The target is a baseplate assembly protein.

Target sequence: MECSVRVGKVSSVNTQKHAVRVAFSDVSAVSSEIPVLRFANGWAKDNSLPSVGDSVVCVFMGSGVGSGYCLGSFYRSGDSVPGNSDQFGVYFDDGSSFLYDRSKKSFVIVGDLEVSGEIKQGDSS

Starting minibinder sequence: GYYMDIESYDSVEELMEEAIFLFEKLSEEEAEELVRKVLEKAKELLRKEGLNLKSEKEIAEFLVDKGILEAKERLGIEYSEETRERFIKLILQ

Predicted complex (target, then binder):
């Protein structure tokens, strides 16, 4: 089975199917709707998608762009990358975030936290 | 050649945005074929929406302008008046 790897820009997003179409400026092609890779498993599922205009890496089965998978987006030269080398997290466009900061040895939430269950604090208060 | 999965589109805006993107890269023969297929699909979608446009020229301008607007709003791409006029001309021939 032959495969190809291509970089393109997301042209449309299907949130119900967790899929995108990708436009490739170096060829005359807009892909079929292709699924976006997720990292979770059967009991834990992520649901995040690239946005229209994002640069993404795709793999395709064979030489066309009708059957394949979108692997995800990446930062390009000139993009503003949030956080720093002491942090690991998710950063949202409204300024909120959820991260671990190793310089503070703390999980950090920037924004409101809504909890439906209990918050349990250690006994050594 | 070119590739576009035209029959899979459910939105006139997305169809036209992506068609115009390809249109800019195609030979005249490829562009004519693309425009014919896209127009057939676009008219199907317009019928489902119940949109009642009076003339073929009104339909052509509506479709092309929808794609141009969508490309600007979603992708930040601005197409020239020449591109607009070329696409409309091919729809009407």
């Amino acid at each position: 089975m032959e495969c190809s790897v291509r970089v393109g820009k997301v042209s449309s997003v299907n949130t119900q199917k967790h899929a995108v179409r990708v436009a490739f400026s170096d060829v005359s092609a807009v892909s079929s709707e292709i699924p976006v890779l997720r990292f979770a498993n059967g009991w834990a599922k992520d649901n995040s998608l690239p946005s229209v205009g994002d640069s993404v890496v795709c793999v395709f089965m064979g030489s066309g762009v009708g059957s394949g998978y979108c692997l995800g987006s990446f930062y390009r030269s000139g993009d503003s990358v949030p956080g720093n080398s002491d942090q690991f997290g998710v950063y949202f466009d409204d300024g909120s975030s959820f991260l671990y900061d190793r310089s503070k040895k703390s999980f950090v939430i920037v924004g409101d936290l809504e909890v439906s269950g209990e918050i349990k604090q250690g006994d050594s208060s | 050649g070119y590739y576009m999965d035209i029959e899979s589109y459910d939105s006139v805006e997305e169809l036209m945005e992506e068609a115009i993107f390809l249109f800019e890269k195609l030979s005249e023969e490829e562009a004519e074929e693309l425009v014919r297929k896209v127009l057939e699909k676009a008219k199907e979608l317009l019928r489902k929406e119940g949109l009642n446009l009076k003339s073929e020229k009104e339909i052509a301008e509506f479709l092309v302008d929808k794609g141009i607007l969508e490309a600007k709003e979603r992708l930040g791409i601005e197409y020239s008046e020449e591109t607009r006029e070329r696409f409309i001309k091919l729809i009407l021939q």

All structures and binding outcomes here are computed predictions, not laboratory measurements.

Round 1 mutates L to V at position 22, in the binder's first helix, where the leucine rests against target S28, A29 and V30. Set against the starting design, the variant is predicted to be a far stronger binder, and it becomes the best design so far. Valine meets the same target residues, while binder E18 gains a hydrogen bond to target S12 and binder K25 eases away from target S25. A side chain that branches close to the backbone may fit this target loop better.

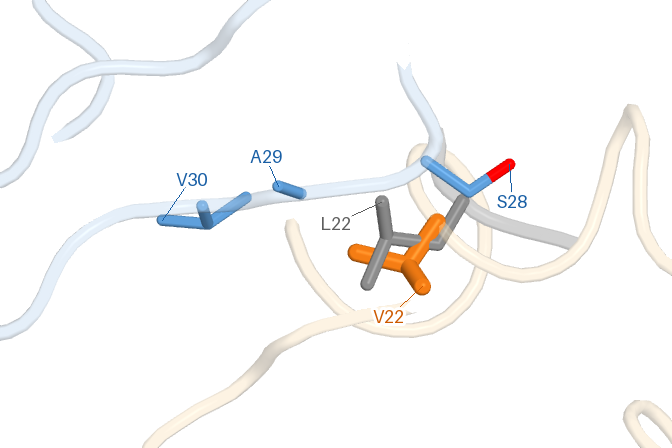
L to V at position 22 beside target S28, A29 and V30, with the old side chain gray, the new one orange and target residues blue. In every panel, a dashed line is a polar contact in that particular model; the text follows the consensus of the predictions, so the two can differ.

Round 2 changes E to D at position 14, where the first helix makes a salt bridge with target R21. Following this mutation, the binder is expected to bind much less tightly, so E14 stays. The variant cannot be placed reliably on the target. Aspartate keeps the charge but is one carbon shorter, which suggests that reach matters here.

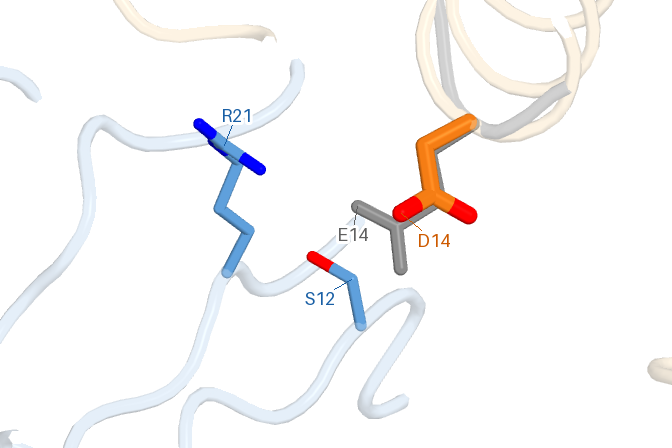
E to D at position 14, overlaid on the earlier pose, with target S12 and R21.

Round 3 combines S to N at position 8, E to F at 18 and F to V at 21. Binder S8 hydrogen-bonds to target R21, E18 to target S11 and S12, and F21 covers target A23, F24, S25 and V30. The modelled interface is far less stable, and the mutations are dropped. No dependable complex emerges. Lost hydrogen bonds and lost aromatic packing could both contribute.

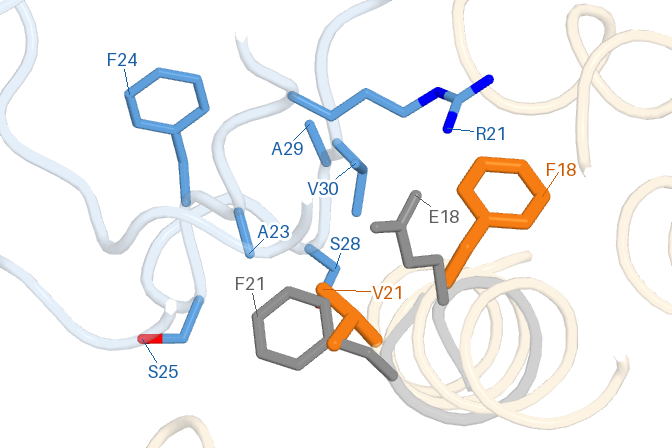
F to V at position 21 and E to F at 18, near target R21, A23, F24, S25 and V30.

Round 4 tries D to Y at position 5, V to Q at 22 and K to Y at 25. Binder D5 hydrogen-bonds to target S32, V22 sits against target S28 to V30, and K25 grazes target S25 and S28. The set is predicted to reduce affinity sharply and is discarded. Its binding geometry is uncertain, though a long, polar glutamine may be a poor substitute for valine.

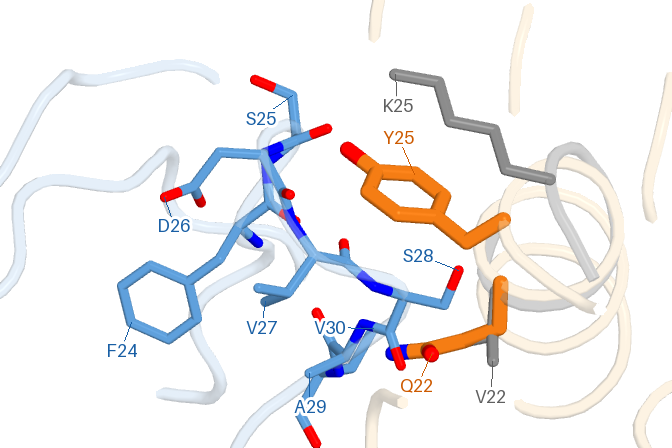
K to Y at position 25 and V to Q at 22, overlaid on the earlier pose, with target F24 through V30.

Round 5 makes Y to F at position 9, E to D at 18 and V back to L at 22. Binder Y9 leans on target R21, E18 hydrogen-bonds to target S11 and S12, and V22 meets target S28 to V30. Predicted binding surpasses that of the best design so far, and all three mutations carry forward.

F9 and L22 keep those partners, and D18 bonds to target S11 while touching V30. Binder K25 regains target S25, but binder R74 loses its hydrogen bond to the backbone of target S11. Since leucine alone fares worse than valine, the gain probably comes from position 9, position 18 or the combination.

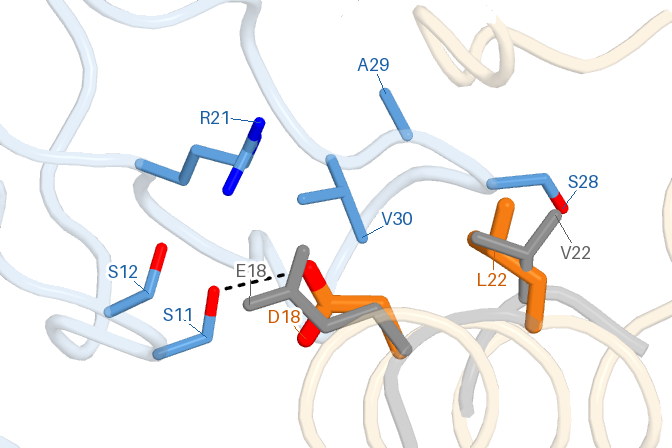
E to D at position 18 and V to L at 22, with target S11, S12, R21 and S28 to V30.

Round 6 swaps R to E at position 74, where the binder's third helix lies against target V52. Compared with the best design so far, the computed outcome is a loss, so R74 stays. Glutamate still touches V52, but binder L75 loses contact with target K9. Reversing the charge may shift how this helix sits.

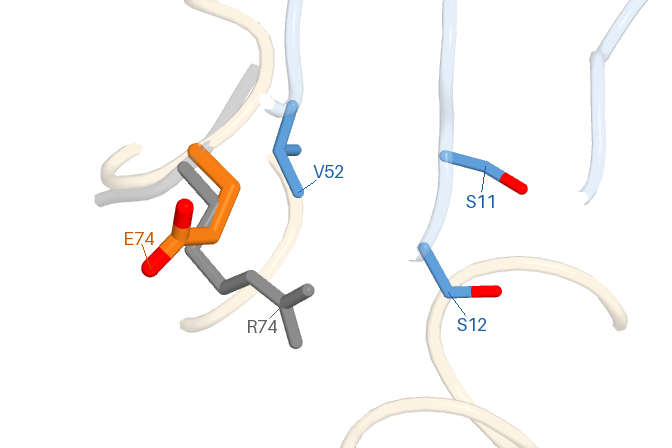
R to E at position 74, with target S11, S12 and V52.

Round 7 joins D to A at position 18 and K to E at 25 with R to E at 74. Binder D18 hydrogen-bonds to target S11, K25 to the backbone of target S25, and R74 contacts target V52. This variant is a far weaker binder in the prediction and is set aside. It has no trustworthy placement. E74 is already unfavorable alone, and removing those hydrogen bonds plausibly adds to the cost.

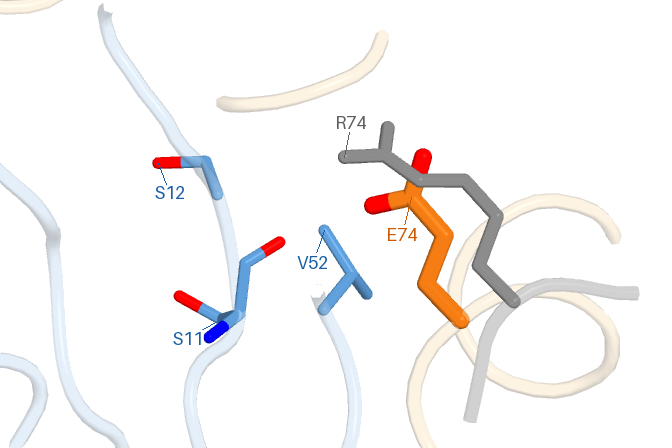
R to E at position 74 in the combined variant, with target S11, S12 and V52.

Round 8 introduces Y to F at position 2, F to M at 9 and L to Y at 22. The outgoing residues touch target S28, R21 and the S28 to V30 stretch, respectively. With these mutations, the binder is expected to hold the target much less tightly, and none is kept. The new contacts are unresolved, but tyrosine may be too bulky at 22, and methionine offers target R21 no ring to lie against.

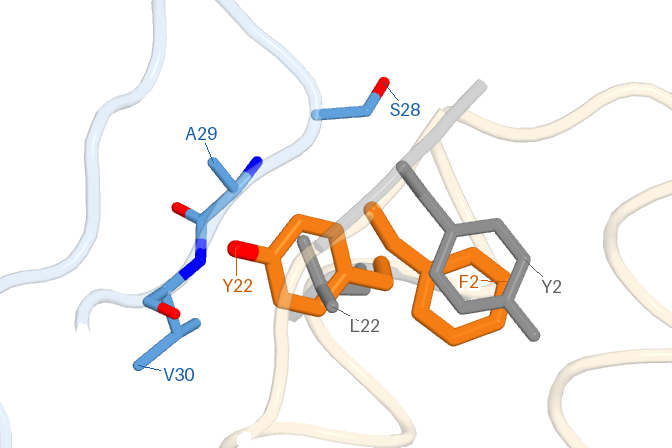
L to Y at position 22 and Y to F at 2, overlaid on the earlier pose, with target S28, A29 and V30.

Round 9 changes D to F at position 18, where the aspartate hydrogen-bonds to target S11 and touches V30. The interface is modelled as far less stable, so D18 remains. No reliable bound structure results. Both glutamate and aspartate can accept a hydrogen bond from the serine, so a large ring that cannot is probably mismatched here.

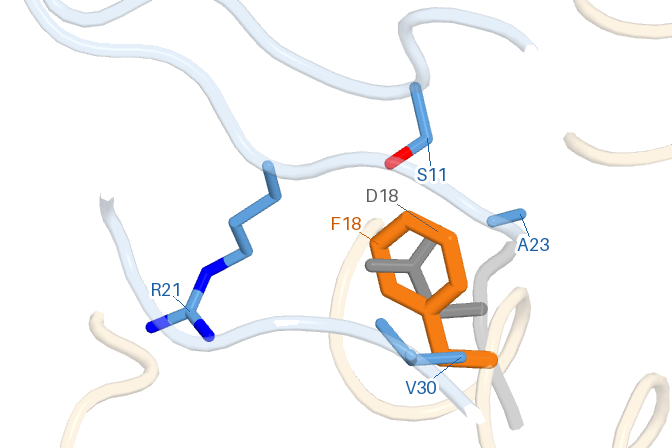
D to F at position 18, with target S11, R21, A23 and V30.

Round 10 brings D to Q at position 5, F to Q at 9 and E to Y at 14. Binder D5 bonds to target S32, while F9 and E14 engage target R21 through packing and a salt bridge. The prediction marks the set as strongly affinity-reducing, and it is dropped. The binding mode is unclear, but R21 likely misses both its aromatic neighbor and its countercharge.

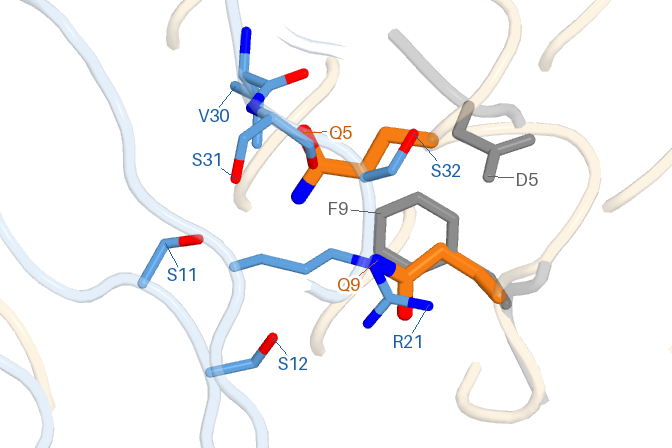
D to Q at position 5 and F to Q at 9, overlaid on the earlier pose, near target R21 and V30 to S32.

Round 11 mutates L to G at position 26, just past the first helix, where the leucine only brushes target S28. Predicted binding trails far behind the best design so far, and L26 stays. The complex is poorly defined, and so slight a contact hardly explains the loss. Leucine may instead support the binder's own fold, which flexible glycine would loosen.

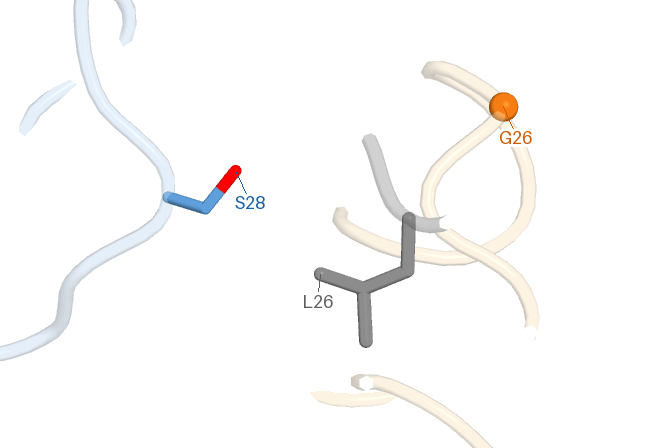
L to G at position 26, overlaid on the earlier pose, with target S28.

Round 12 tries L to P at position 26, replacing the same light contact with target S28. The computed outcome is a large loss, and leucine is retained. Again the binder's placement is uncertain. Proline restricts the backbone where glycine frees it, so the shared problem may be the missing leucine side chain.

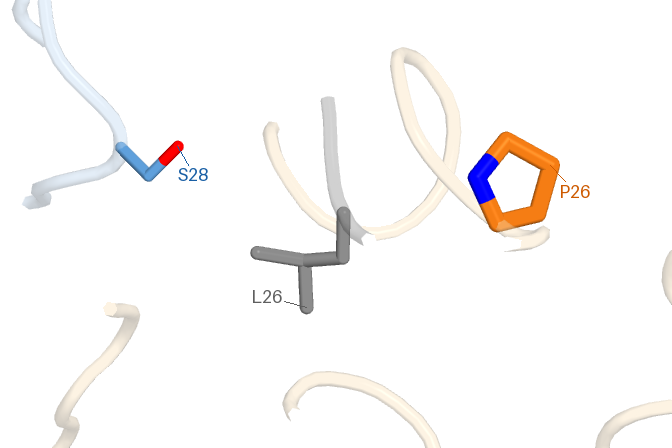
L to P at position 26, overlaid on the earlier pose, with target S28.

Round 13 changes G to A at position 50, in a binder loop with no consistent target contact. Set against the best design so far, the variant is predicted to be a much weaker binder and is not kept. Alanine also stays off the target, while binder R74 regains its bond to the target S11 backbone and binder L75 loses target V52. These shifts do not explain so large a drop. Perhaps the loop needs a backbone shape that glycine adopts more easily.

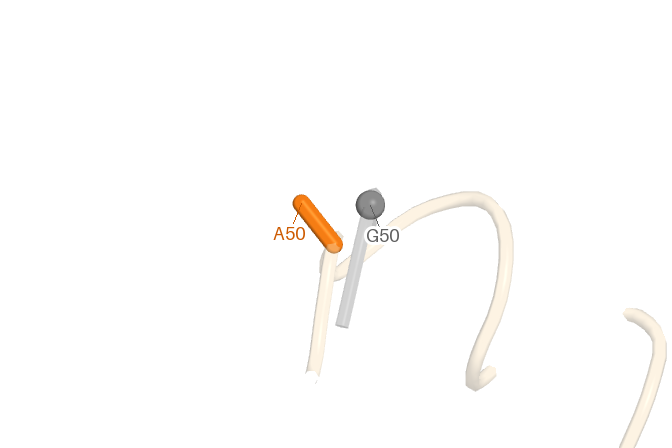
G to A at position 50, with no target residue near enough to draw.

Round 14 combines Y to Q at position 3, K to N at 25 and L to Q at 26. Binder Y3 pairs its backbone with those of target S28 and V30, hydrogen-bonds to S32 and nestles against S31, V65 and G66. Binder K25 bonds to target S25, and L26 skims target S28. Afterward, the binder is expected to bind far less tightly, so the set is discarded. No clear bound arrangement appears. Losing the well-connected tyrosine is a plausible cause, but replacing L26 alone is also costly.

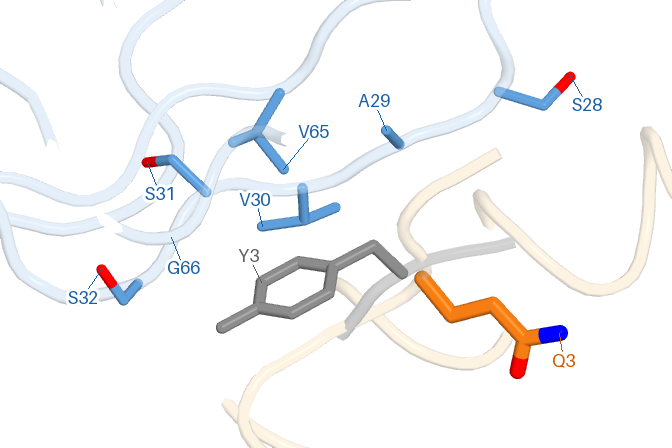
Y to Q at position 3, with target S28 through S32, V65 and G66.

Round 15 makes F to Y at position 9, E to V at 17 and L to V at 22. Binder F9 lies against target R21, E17 just reaches target S11, and L22 meets target S28 to V30. The modelled interface is more stable, making this the best design so far.

Y9 and V22 keep the same partners, and V17 makes no lasting target contact. Binder R74 recovers its bond to the target S11 backbone, and L75 also touches S11, while packing is lost between binder F21, K25 and L75 and target V30, S25 and K9, respectively. Valine at 22 may be helping as in round 1, but its share is not isolated here.

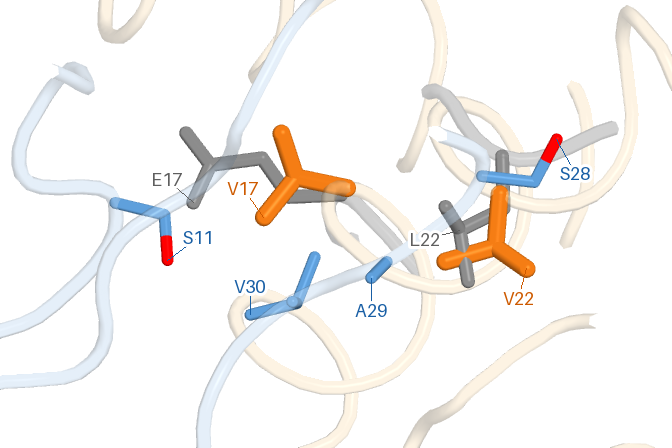
L to V at position 22 and E to V at 17, with target S11, S28, A29 and V30.

Round 16 tries Y to L at position 9, V to F at 12 and V to F at 22. Binder Y9 contacts target R21, V12 has no regular target partner, and V22 touches target S28 to V30. The combination is predicted to lower affinity greatly and is dropped. Its contacts cannot be read reliably. A ring at 22 could crowd the target loop, though either other mutation might be responsible.

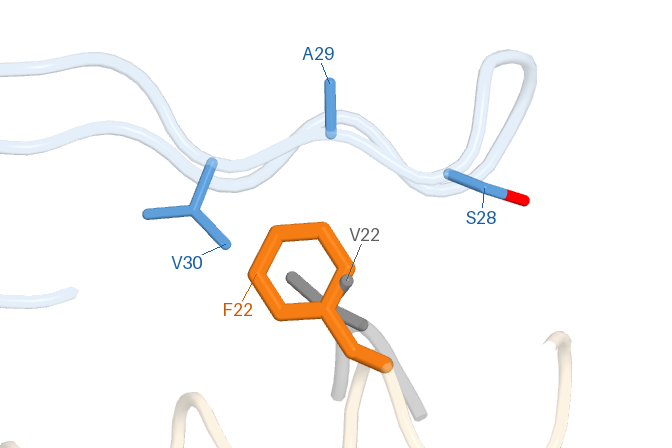
V to F at position 22, with target S28, A29 and V30.

Round 17 changes V to I at position 22, again facing target S28, A29 and V30. Predicted binding resembles that of the best design so far, which keeps its valine. Isoleucine holds the same contacts, while binder F21 regains target V30 and binder K25 meets target S25 and S28, with no clear benefit. Like valine and unlike leucine, isoleucine branches at its first side-chain carbon, suggesting that shape matters here.

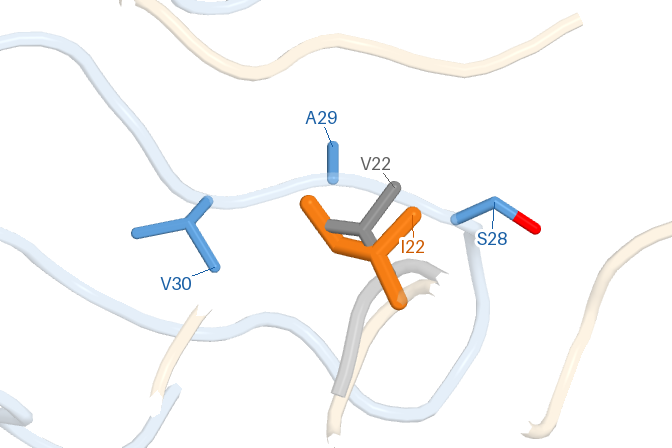
V to I at position 22, with target S28, A29 and V30.

The best design overall comes from round 15 and is predicted to bind far better than the start. It carries E to V at position 17, E to D at 18 and L to V at 22.

Final sequence: GYYMDIESYDSVEELMVDAIFVFEKLSEEEAEELVRKVLEKAKELLRKEGLNLKSEKEIAEFLVDKGILEAKERLGIEYSEETRERFIKLILQ

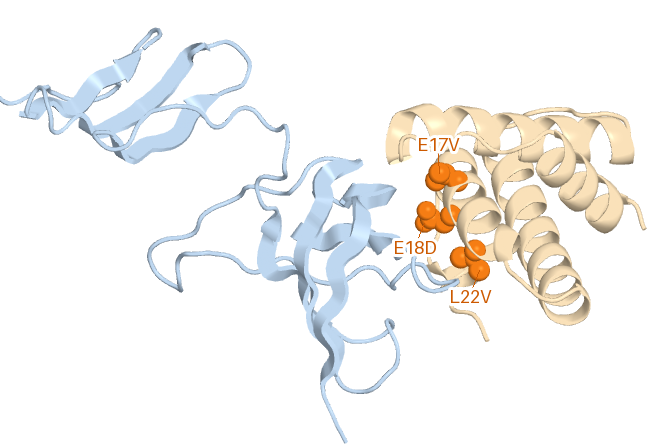
The final complex, with the target pale blue, the binder pale orange and side chains that differ from the start as orange spheres.

Against this target, the predictions favor close packing along the stretch from A23 to S32, with polar partners for R21 and S11. In the binder's opening loop, Y3 pairs with the target backbone, while S8 and an aromatic residue at 9 meet target R21, though these positions are only varied alongside others. The first helix does best with a glutamate at 14 to reach R21, an acidic hydrogen-bond acceptor at 18 for target S11, and valine or isoleucine at 22 against target S28 to V30. F21 supplies the packing over target A23 to S25, and in the third helix R74 and L75 engage target S11 and its surroundings.

The predictions disfavor shortening E14, putting phenylalanine at 18 or reversing the charge at 74. Aromatic or polar residues at 22 also look unfavorable, on the evidence of combined mutations. They favor keeping L26 and G50 too, which make little or no target contact but may hold the binder in shape.